The target is the crossover junction endodeoxyribonuclease RusA: MAVLIPIEQIAEAAERAKVLSLPYPISTNRYWRTFRNRQIVSKEAVVYKARVAAIAAENGIKPTDKAVSLTVQLIPKANKDGSASKVCLDLDNCLKVCLDALQGVAYANDKQVRRIIAEYGSEPVAGGGLVVKVEELE

The starting design is a 77-residue minibinder: SLFPRLSLHSGGYNVEVLIDINGEIHIDIDGRVYRLVYDERERVFKLLDKNGRVAFVPKVVIDKDGERRLLVENPEQ

Here is the predicted structure of the unmutated complex.
């Protein structure tokens, strides 16, 4: 066997795309609450965003000024028997929370996000999760 | 695909490289999966099998384009 592995291309791929394993998102109606005809950020949302920022910092993630692509997997919560919970956030609900929580963390402004790919994960975990890849397009 | 990956054909083998959530590099050579690690003490790369045992110690070579590559060969007998 004589296989050549392109270590420089592997290193470049790893540097260009950042992957974060985040907590399962709270729903949009818990993230934003209506108060006197205004939409405000809830206390739960502040806590969620702080956890996202801490995880990003632990992984060396800093905001980029470049256009980005987001790939998002919503990981179902596991039942006690290990099967996927049938109660799961809609993907669009998940995306609204994900985009807001990453602002100021992975990018300064969500207008930098030029592409979004979202799907449910196939392997449930206890408490569920949100896995996000942030990839620079330029 | 969520995680960074490269697909290539080398030496008659299909090779797929995946970088997982933890930043660990997995190399699939025609269905056999190895983990690429760098041994800081010996200053060499190693491919570990699924049991954590050393399967290959690849050589660093320079290809015709001047780029470094890891040459994975069968161990000498």
């Amino acid at each position: 066997m004589a296989v050549l592995i392109p270590i420089e291309q592997i290193a470049e791929a790893a540097e260009r795309a950042k992957v974060l394993s985040l907590p399962y998102p709270i729903s949009t109606n818990r993230y934003w609450r209506t108060f006197r005809n205004r939409q405000i950020v809830s206390k739960e949302a502040v806590v969620y965003k702080a956890r996202v920022a801490a995880i990003a910092a632990e992984n060396g993630i800093k905001p980029t000024d470049k256009a980005v692509s987001l790939t998002v997997q919503l990981i179902p919560k596991a039942n006690k028997d290990g099967s996927a919970s049938k109660v799961c956030l809609d993907l669009d609900n998940c995306l609204k929370v994900c985009l807001d929580a990453l602002q100021g963390v992975a990018y300064a402004n969500d207008k930098q996000v030029r592409r979004i790919i979202a799907e449910y994960g196939s392997e449930p975990v206890a408490g569920g999760g949100l896995v996000v890849k942030v990839e620079e397009l330029e | 695909s969520l995680f960074p990956r490269l697909s290539l054909h080398s030496g008659g083998y299909n090779v797929e490289v995946l970088i997982d959530i933890n930043g660990e590099i997995h190399i699939d050579i025609d269905g056999r999966v190895y983990r690429l690690v760098y041994d800081e003490r010996e200053r060499v790369f190693k491919l570990l099998d699924k049991n954590g045992r050393v399967a290959f110690v690849p050589k660093v070579v320079i290809d015709k384009d001047g780029e470094r590559r890891l040459l994975v060969e069968n161990p000498e007998q």

The site has three parts. The target's N-terminal strand pairs with binder strand 7 through backbone hydrogen bonds at target Val3 and Ile5. The helical stretch that follows presents Ile7, Ile10, Ala13 and Ala14 toward the binder's sheet. Beyond it, target Val19, Thr71, Gln73, Val131 and Lys133 form a patch that meets the binder's N-terminus. All structures and binding effects here come from calculation, not experiment. Each step mutates the best design so far, called the template.

## Step 1: R69M

R69M is predicted to be neutral. On binder strand 7, Arg69 lies against target Leu4 and Pro6. Methionine keeps both contacts and adds Ile5, while binder Arg68 gains a backbone hydrogen bond with target Ile7. Losses at target Met1, Ala2 and Lys133 may offset these gains. The starting design remains the template.

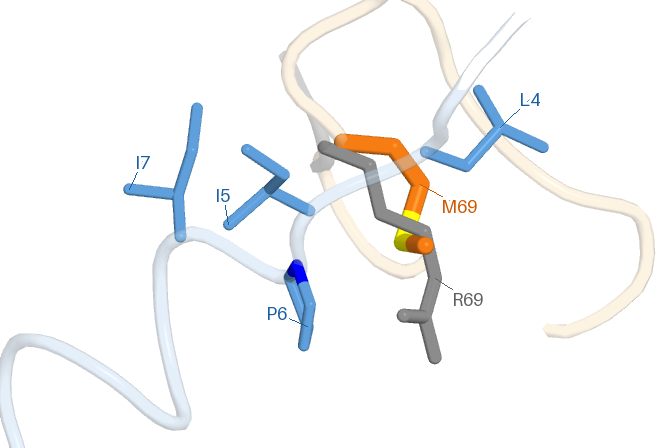
R69M beside target Leu4 to Ile7, with the old binder overlaid on the new pose, the old side chain gray, the new one orange and target residues blue. The close-ups each come from a single predicted structure, whose polar contacts are dashed; a bond that most other predictions lack is treated as absent in the text.

## Step 2: L6H and R69I

The calculation disfavors L6H with R69I, and the pair is dropped. In the template, Leu6 on strand 1 rests on target Gln9 and Ile10, and Arg69 on target Leu4 and Pro6. The variant cannot be placed reliably, so its contacts are unknown. Polar histidine may suit Ile10 poorly, but either mutation could be responsible.

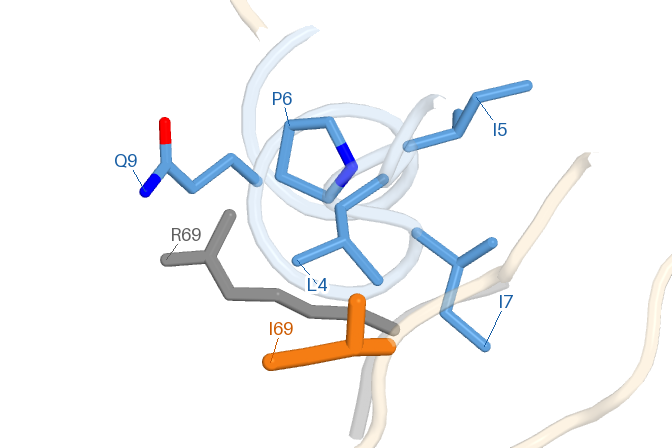
R69I overlaid on the template's pose, near target Leu4, Ile5, Pro6 and Ile7.

## Step 3: N74L

N74L comes out neutral in the calculation and is not kept. Binder Asn74, in the loop after strand 7, only grazes target Met1, whereas Leu74 forms a backbone hydrogen bond with it. Such a bond needs no particular side chain, and binder Phe56 meanwhile loses its own contact with Met1.

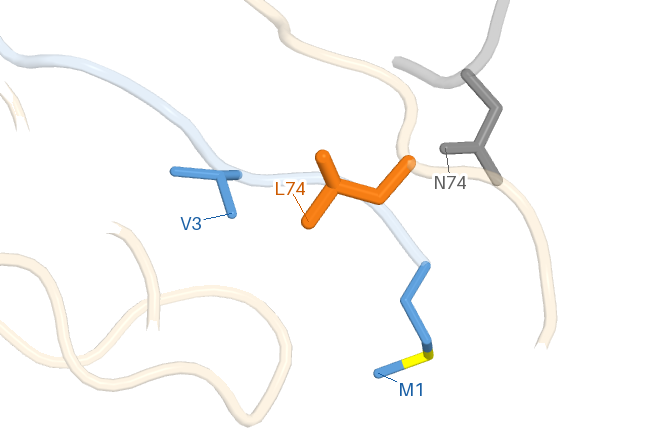
N74L near target Met1 and Val3, with the old binder overlaid on the new pose.

## Step 4: I25L, L71W, V72N and E73D

Together, I25L, L71W, V72N and E73D are predicted to be deleterious, so the template stands. Its Ile25 touches target Ile10, while Leu71, Val72 and Glu73 run along the target's first strand, with Val72 hydrogen-bonded to the backbone of target Val3. The variant has no dependable placement. Asparagine and aspartate are poor strand formers and might disturb the pairing, though no mutation is isolated.

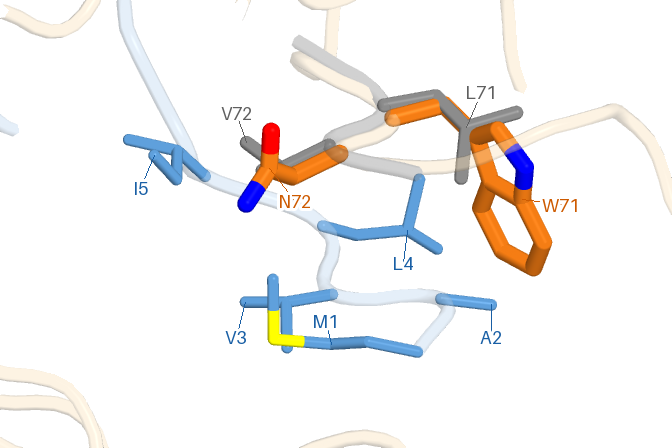
L71W and V72N overlaid on the template's pose, along target Met1 to Ile5.

## Step 5: R5L

R5L is predicted to be strongly beneficial and gives the new template. Arg5, on binder strand 1, makes no lasting contact, but leucine settles against target Ala13 and Ala14. Alanines leave a shallow nonpolar surface on a helix, and covering it with a hydrophobic side chain plausibly explains the gain. Nearby, binder Phe3 picks up target Thr71 and Gln73.

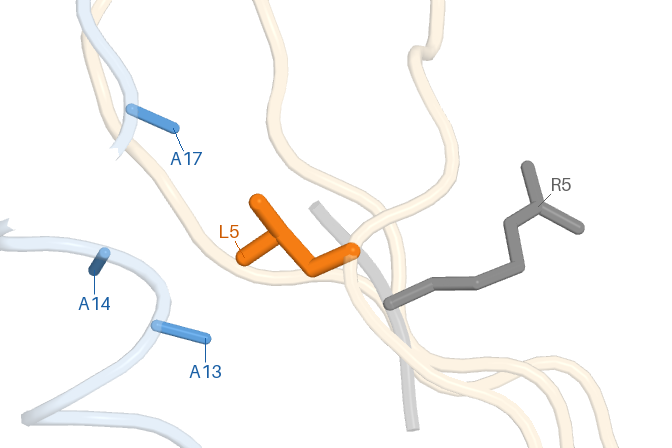
R5L beside target Ala13, Ala14 and Ala17.

## Step 6: L5F

L5F is strongly disfavored by the calculation, and Leu5 stays. Phenylalanine still touches target Ala13 and Ala14 and even reaches Ile10, so the contacts alone do not explain the loss. The rigid ring may fit this space less well than leucine: touching more residues need not mean better packing.

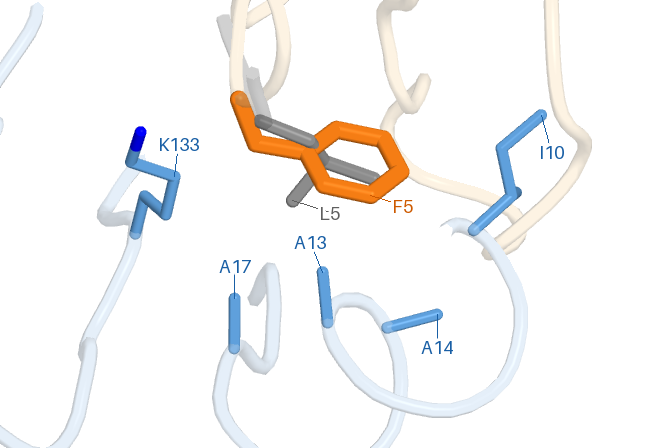
L5F with target Ile10, Ala13, Ala14, Ala17 and Lys133.

## Step 7: F3N

The predicted effect of F3N is strongly deleterious. Phe3, on binder strand 1, spans target Val19, Thr71, Gln73, Val131, Val132 and Lys133, of which asparagine retains only Lys133. A small polar amide probably cannot replace a ring that buries valines and the carbon portions of polar side chains. The template keeps Phe3.

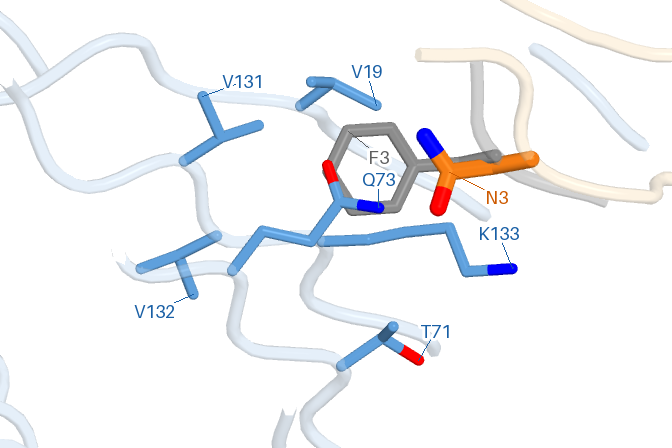
F3N among target Val19, Thr71, Gln73 and Val131 to Lys133.

## Step 8: I19R

I19R is disfavored by the calculation and set aside. Ile19, on binder strand 2, lightly brushes target Ala14, Val19 and Lys133. Arginine instead donates hydrogen bonds to the backbone of target Ala14 and Ala17. These may not repay the cost of stripping water from a charged group in largely nonpolar surroundings.

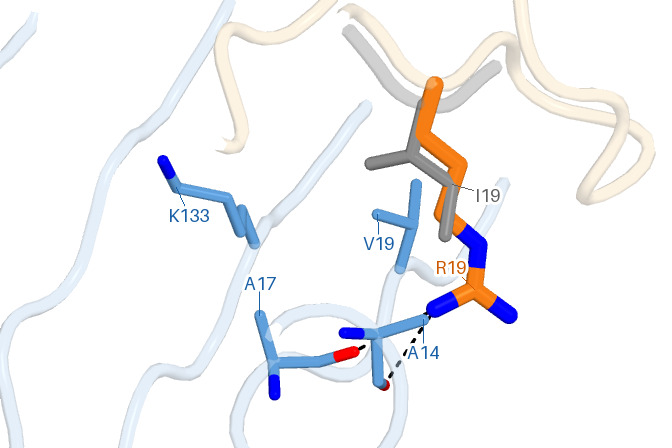
I19R near target Ala14, Ala17, Val19 and Lys133.

## Step 9: G23N and R69M

The pair G23N and R69M is predicted to be beneficial, and both enter the template. Gly23, on binder strand 3, has no stable contact, whereas asparagine lies against target Val19 and hydrogen-bonds to its backbone. Binder Met69 again adds target Ile5, and binder Arg68 again pairs with target Ile7. The neutral result in step 1 points toward Asn23 as the source of the gain, but that template was different and G23N is not tested alone.

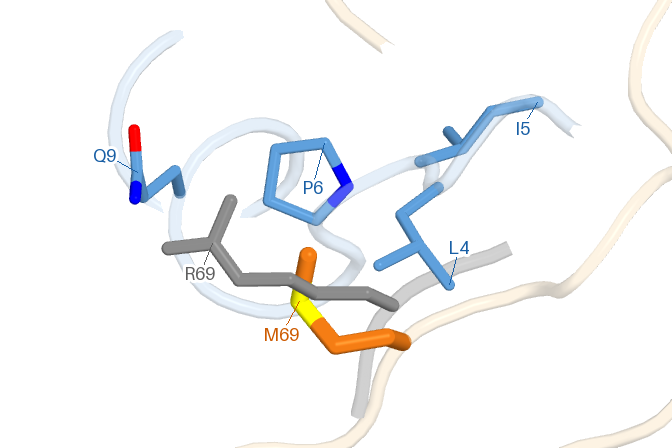
R69M beside target Leu4, Ile5, Pro6 and Gln9.

## Step 10: L6E, G11I, I25Y and L70D

The calculation strongly disfavors L6E, G11I, I25Y and L70D as a set, and none is kept. Template Leu6 and Ile25 touch target Ile10, Leu70 covers target Ile7, and loop residue Gly11 skims target Ala2. No trustworthy pose emerges for the variant. Carboxylates facing isoleucines are a plausible cause, although added bulk at binder positions 11 and 25 could also matter.

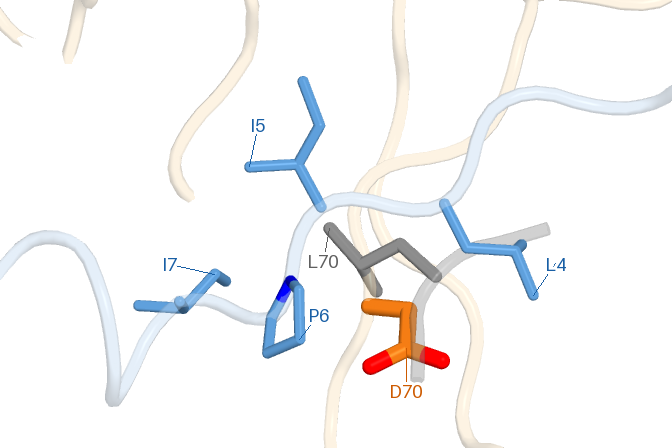
L70D overlaid on the template's pose, beside target Leu4 to Ile7.

## Step 11: V61Y

V61Y is predicted to be neutral, leaving the template unchanged. Valine and tyrosine alike make only glancing contact with target Leu4 from binder strand 6. The position seems too peripheral for the larger side chain to matter.

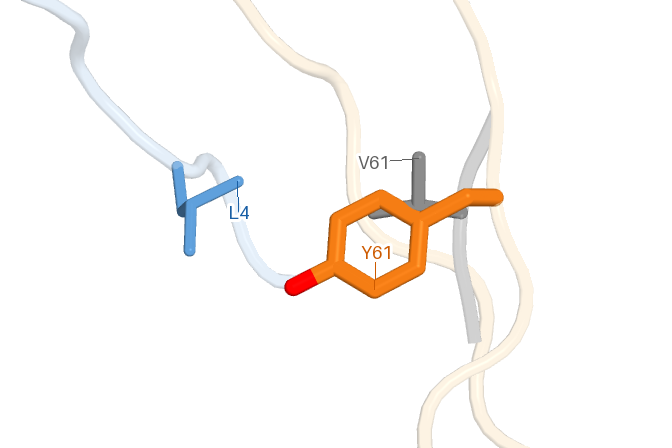
V61Y near target Leu4.

## Step 12: I21L and L70Y

Combining I21L with L70Y has a neutral predicted effect, and neither is carried forward. Binder loop residue 21 trades target Val19 for Val131. Binder Tyr70 preserves the backbone bond to target Ile5 and the contact with Ile7, and extends to Ile10. Elsewhere, binder Ile27 and Phe45 lose contacts as others gain them, suggesting that packing is merely redistributed.

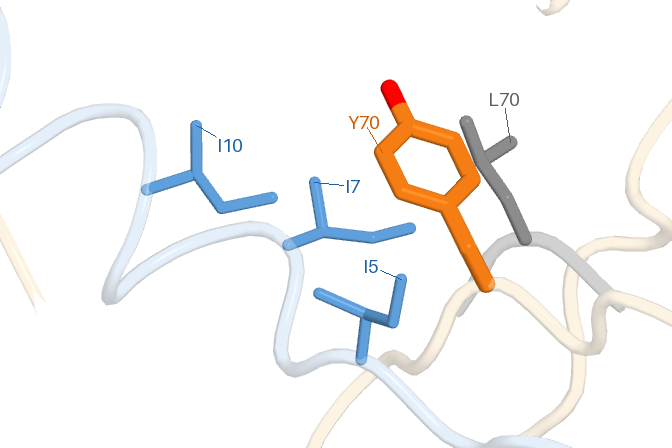
L70Y with target Ile5, Ile7 and Ile10.

## Step 13: F3I, L6N, I21E and L70Y

F3I, L6N, I21E and L70Y are jointly predicted to be strongly deleterious and are discarded. Binder Ile3 misses target Val19 and Gln73, Asn6 lets go of target Ile10, and Glu21 shifts from target Val19 to Ser21. Binder Tyr70 keeps the strand pairing and adds a hydrogen bond to target Glu8. Since L70Y is tolerated in step 12, lost nonpolar packing at the other positions is the likelier cause.

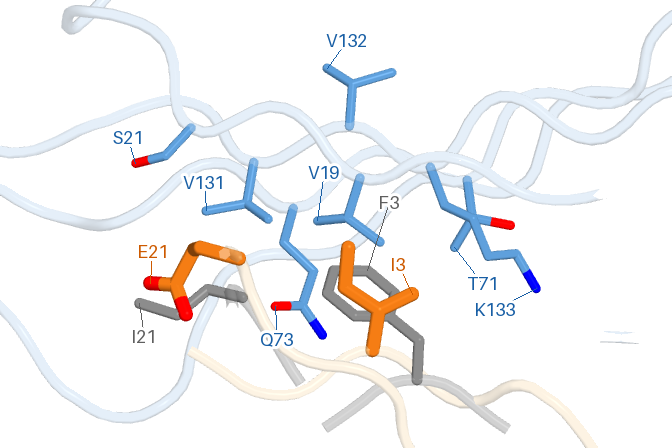
F3I and I21E near target Val19, Ser21, Thr71, Gln73 and Val131 to Lys133.

## Step 14: F45Y and K64P

The calculation finds F45Y with K64P neutral, so the template holds. On binder strand 5, either ring at position 45 rests on target Ile7, and the added hydroxyl finds no partner on the target. Binder loop position 64 makes no persistent contact as lysine or as proline.

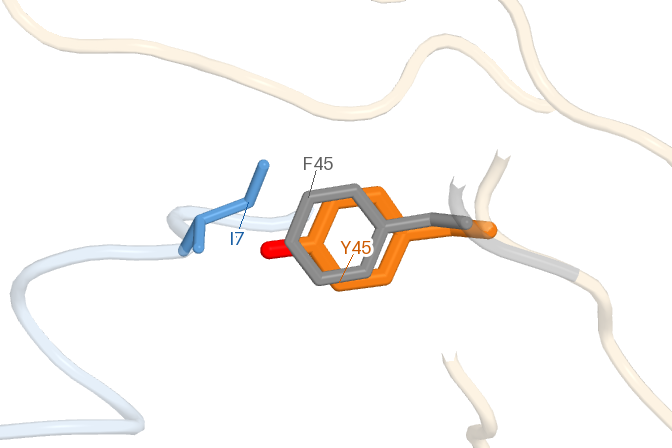
F45Y beside target Ile7.

## Step 15: S1D, F3D, L6K and V17M

The variant with S1D, F3D, L6K and V17M is strongly disfavored by the calculation and goes no further. Binder Asp1 loses serine's hydrogen bond to target Gln73, and Asp3 scarcely reaches the patch that phenylalanine fills. Binder Lys6 leaves target Ile10 for Gln9, while Met17 maintains its position's contact with that isoleucine. The result resembles step 7, making the missing ring a likely contributor.

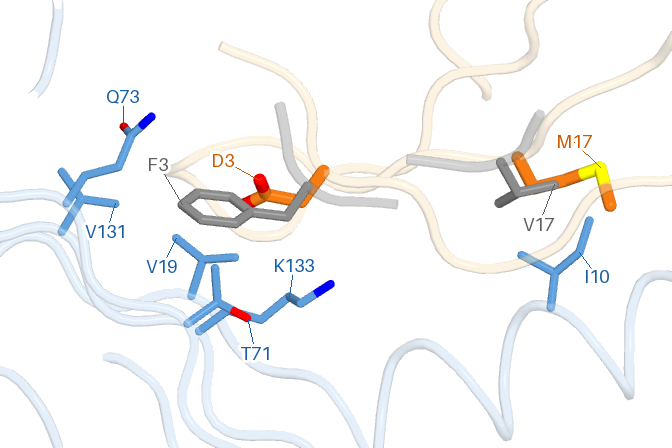
F3D and V17M with target Ile10, Val19, Thr71, Gln73, Val131 and Lys133.

## Step 16: S1R, L6F, F45L and R68K

The variant with S1R, L6F, F45L and R68K is favored by the calculation and becomes the template. Binder Arg1 gives up the bond to target Gln73 but reaches Ile75 and the backbone of Glu123. Binder Phe6 covers target Gln9, Ile10 and Ala13, where leucine touches only Ile10.

There are losses too. Binder Leu45 leaves target Ile7, which binder Val60 now touches, and Lys68 keeps the backbone pairing with target Ile7 but lacks arginine's salt bridge to Glu8. Broader coverage by binder positions 1 and 6 may outweigh these losses, but the contributions cannot be separated.

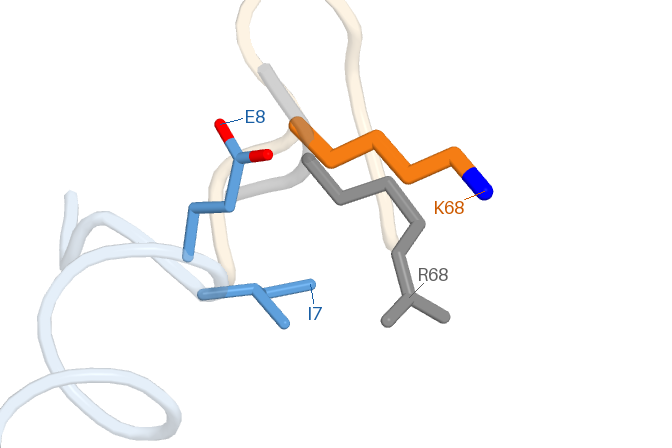
R68K beside target Ile7 and Glu8.

## Step 17: F6Y and I19V

F6Y with I19V is predicted to be neutral and is not adopted. Binder Tyr6 keeps the ring's contacts and adds a hydrogen bond to the backbone of target Ile10. Binder position 19 touches target Val19 with either side chain. Contacts lost from binder Arg1 to target Glu123 and from binder Val17 to target Ile10 may cancel any gain.

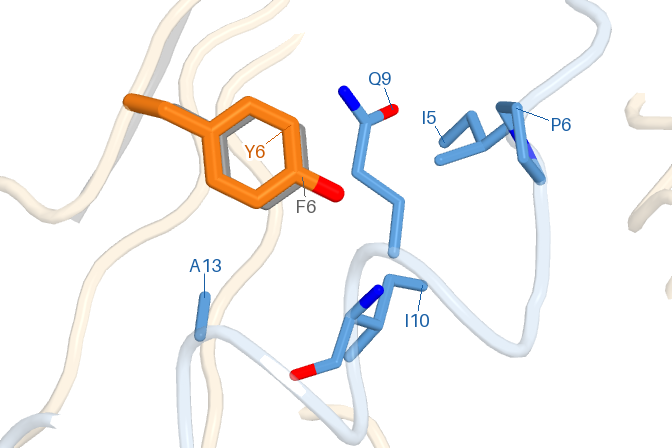
F6Y among target Ile5, Pro6, Gln9, Ile10 and Ala13.

## The final design and the target's preferences

The best design is that of step 16, predicted to be far better than the start, with a confidently modelled interface. It carries S1R, R5L, L6F, G23N, F45L, R68K and R69M.

Its sequence is: RLFPLFSLHSGGYNVEVLIDINNEIHIDIDGRVYRLVYDERERVLKLLDKNGRVAFVPKVVIDKDGEKMLLVENPEQ

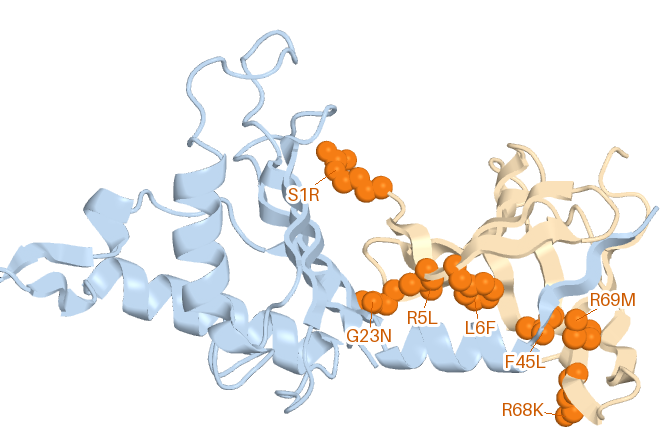
The final complex, with the target pale blue, the binder pale orange and side chains that differ from the start as orange spheres.

The predictions favor a binder that pairs with the target's N-terminal strand and covers the adjoining nonpolar surfaces. Binder residues 68, 70, 72 and 74 supply backbone hydrogen bonds to target Ile7, Ile5, Val3 and Met1, with Met69, Leu70 and Leu71 packing alongside. Tyrosine appears tolerable at position 70.

The clearest side-chain preferences lie on binder strand 1: phenylalanine at 3 for the patch around target Val19 and Val131, and leucine at 5 for the helix near target Ala13. An aromatic ring at binder position 6 over target Ile10, asparagine at 23 and arginine at 1 are also favored, though only as parts of combinations. Binder positions 45, 61 and 64 appear permissive.

The calculations argue against small polar residues at binder position 3, arginine or phenylalanine at 5, and arginine at 19. Sets that place small polar or charged side chains at 6, 21, 70 or 72 are also disfavored. On this surface, well-fitted hydrophobic packing seems a better guide to predicted binding than an extra hydrogen bond.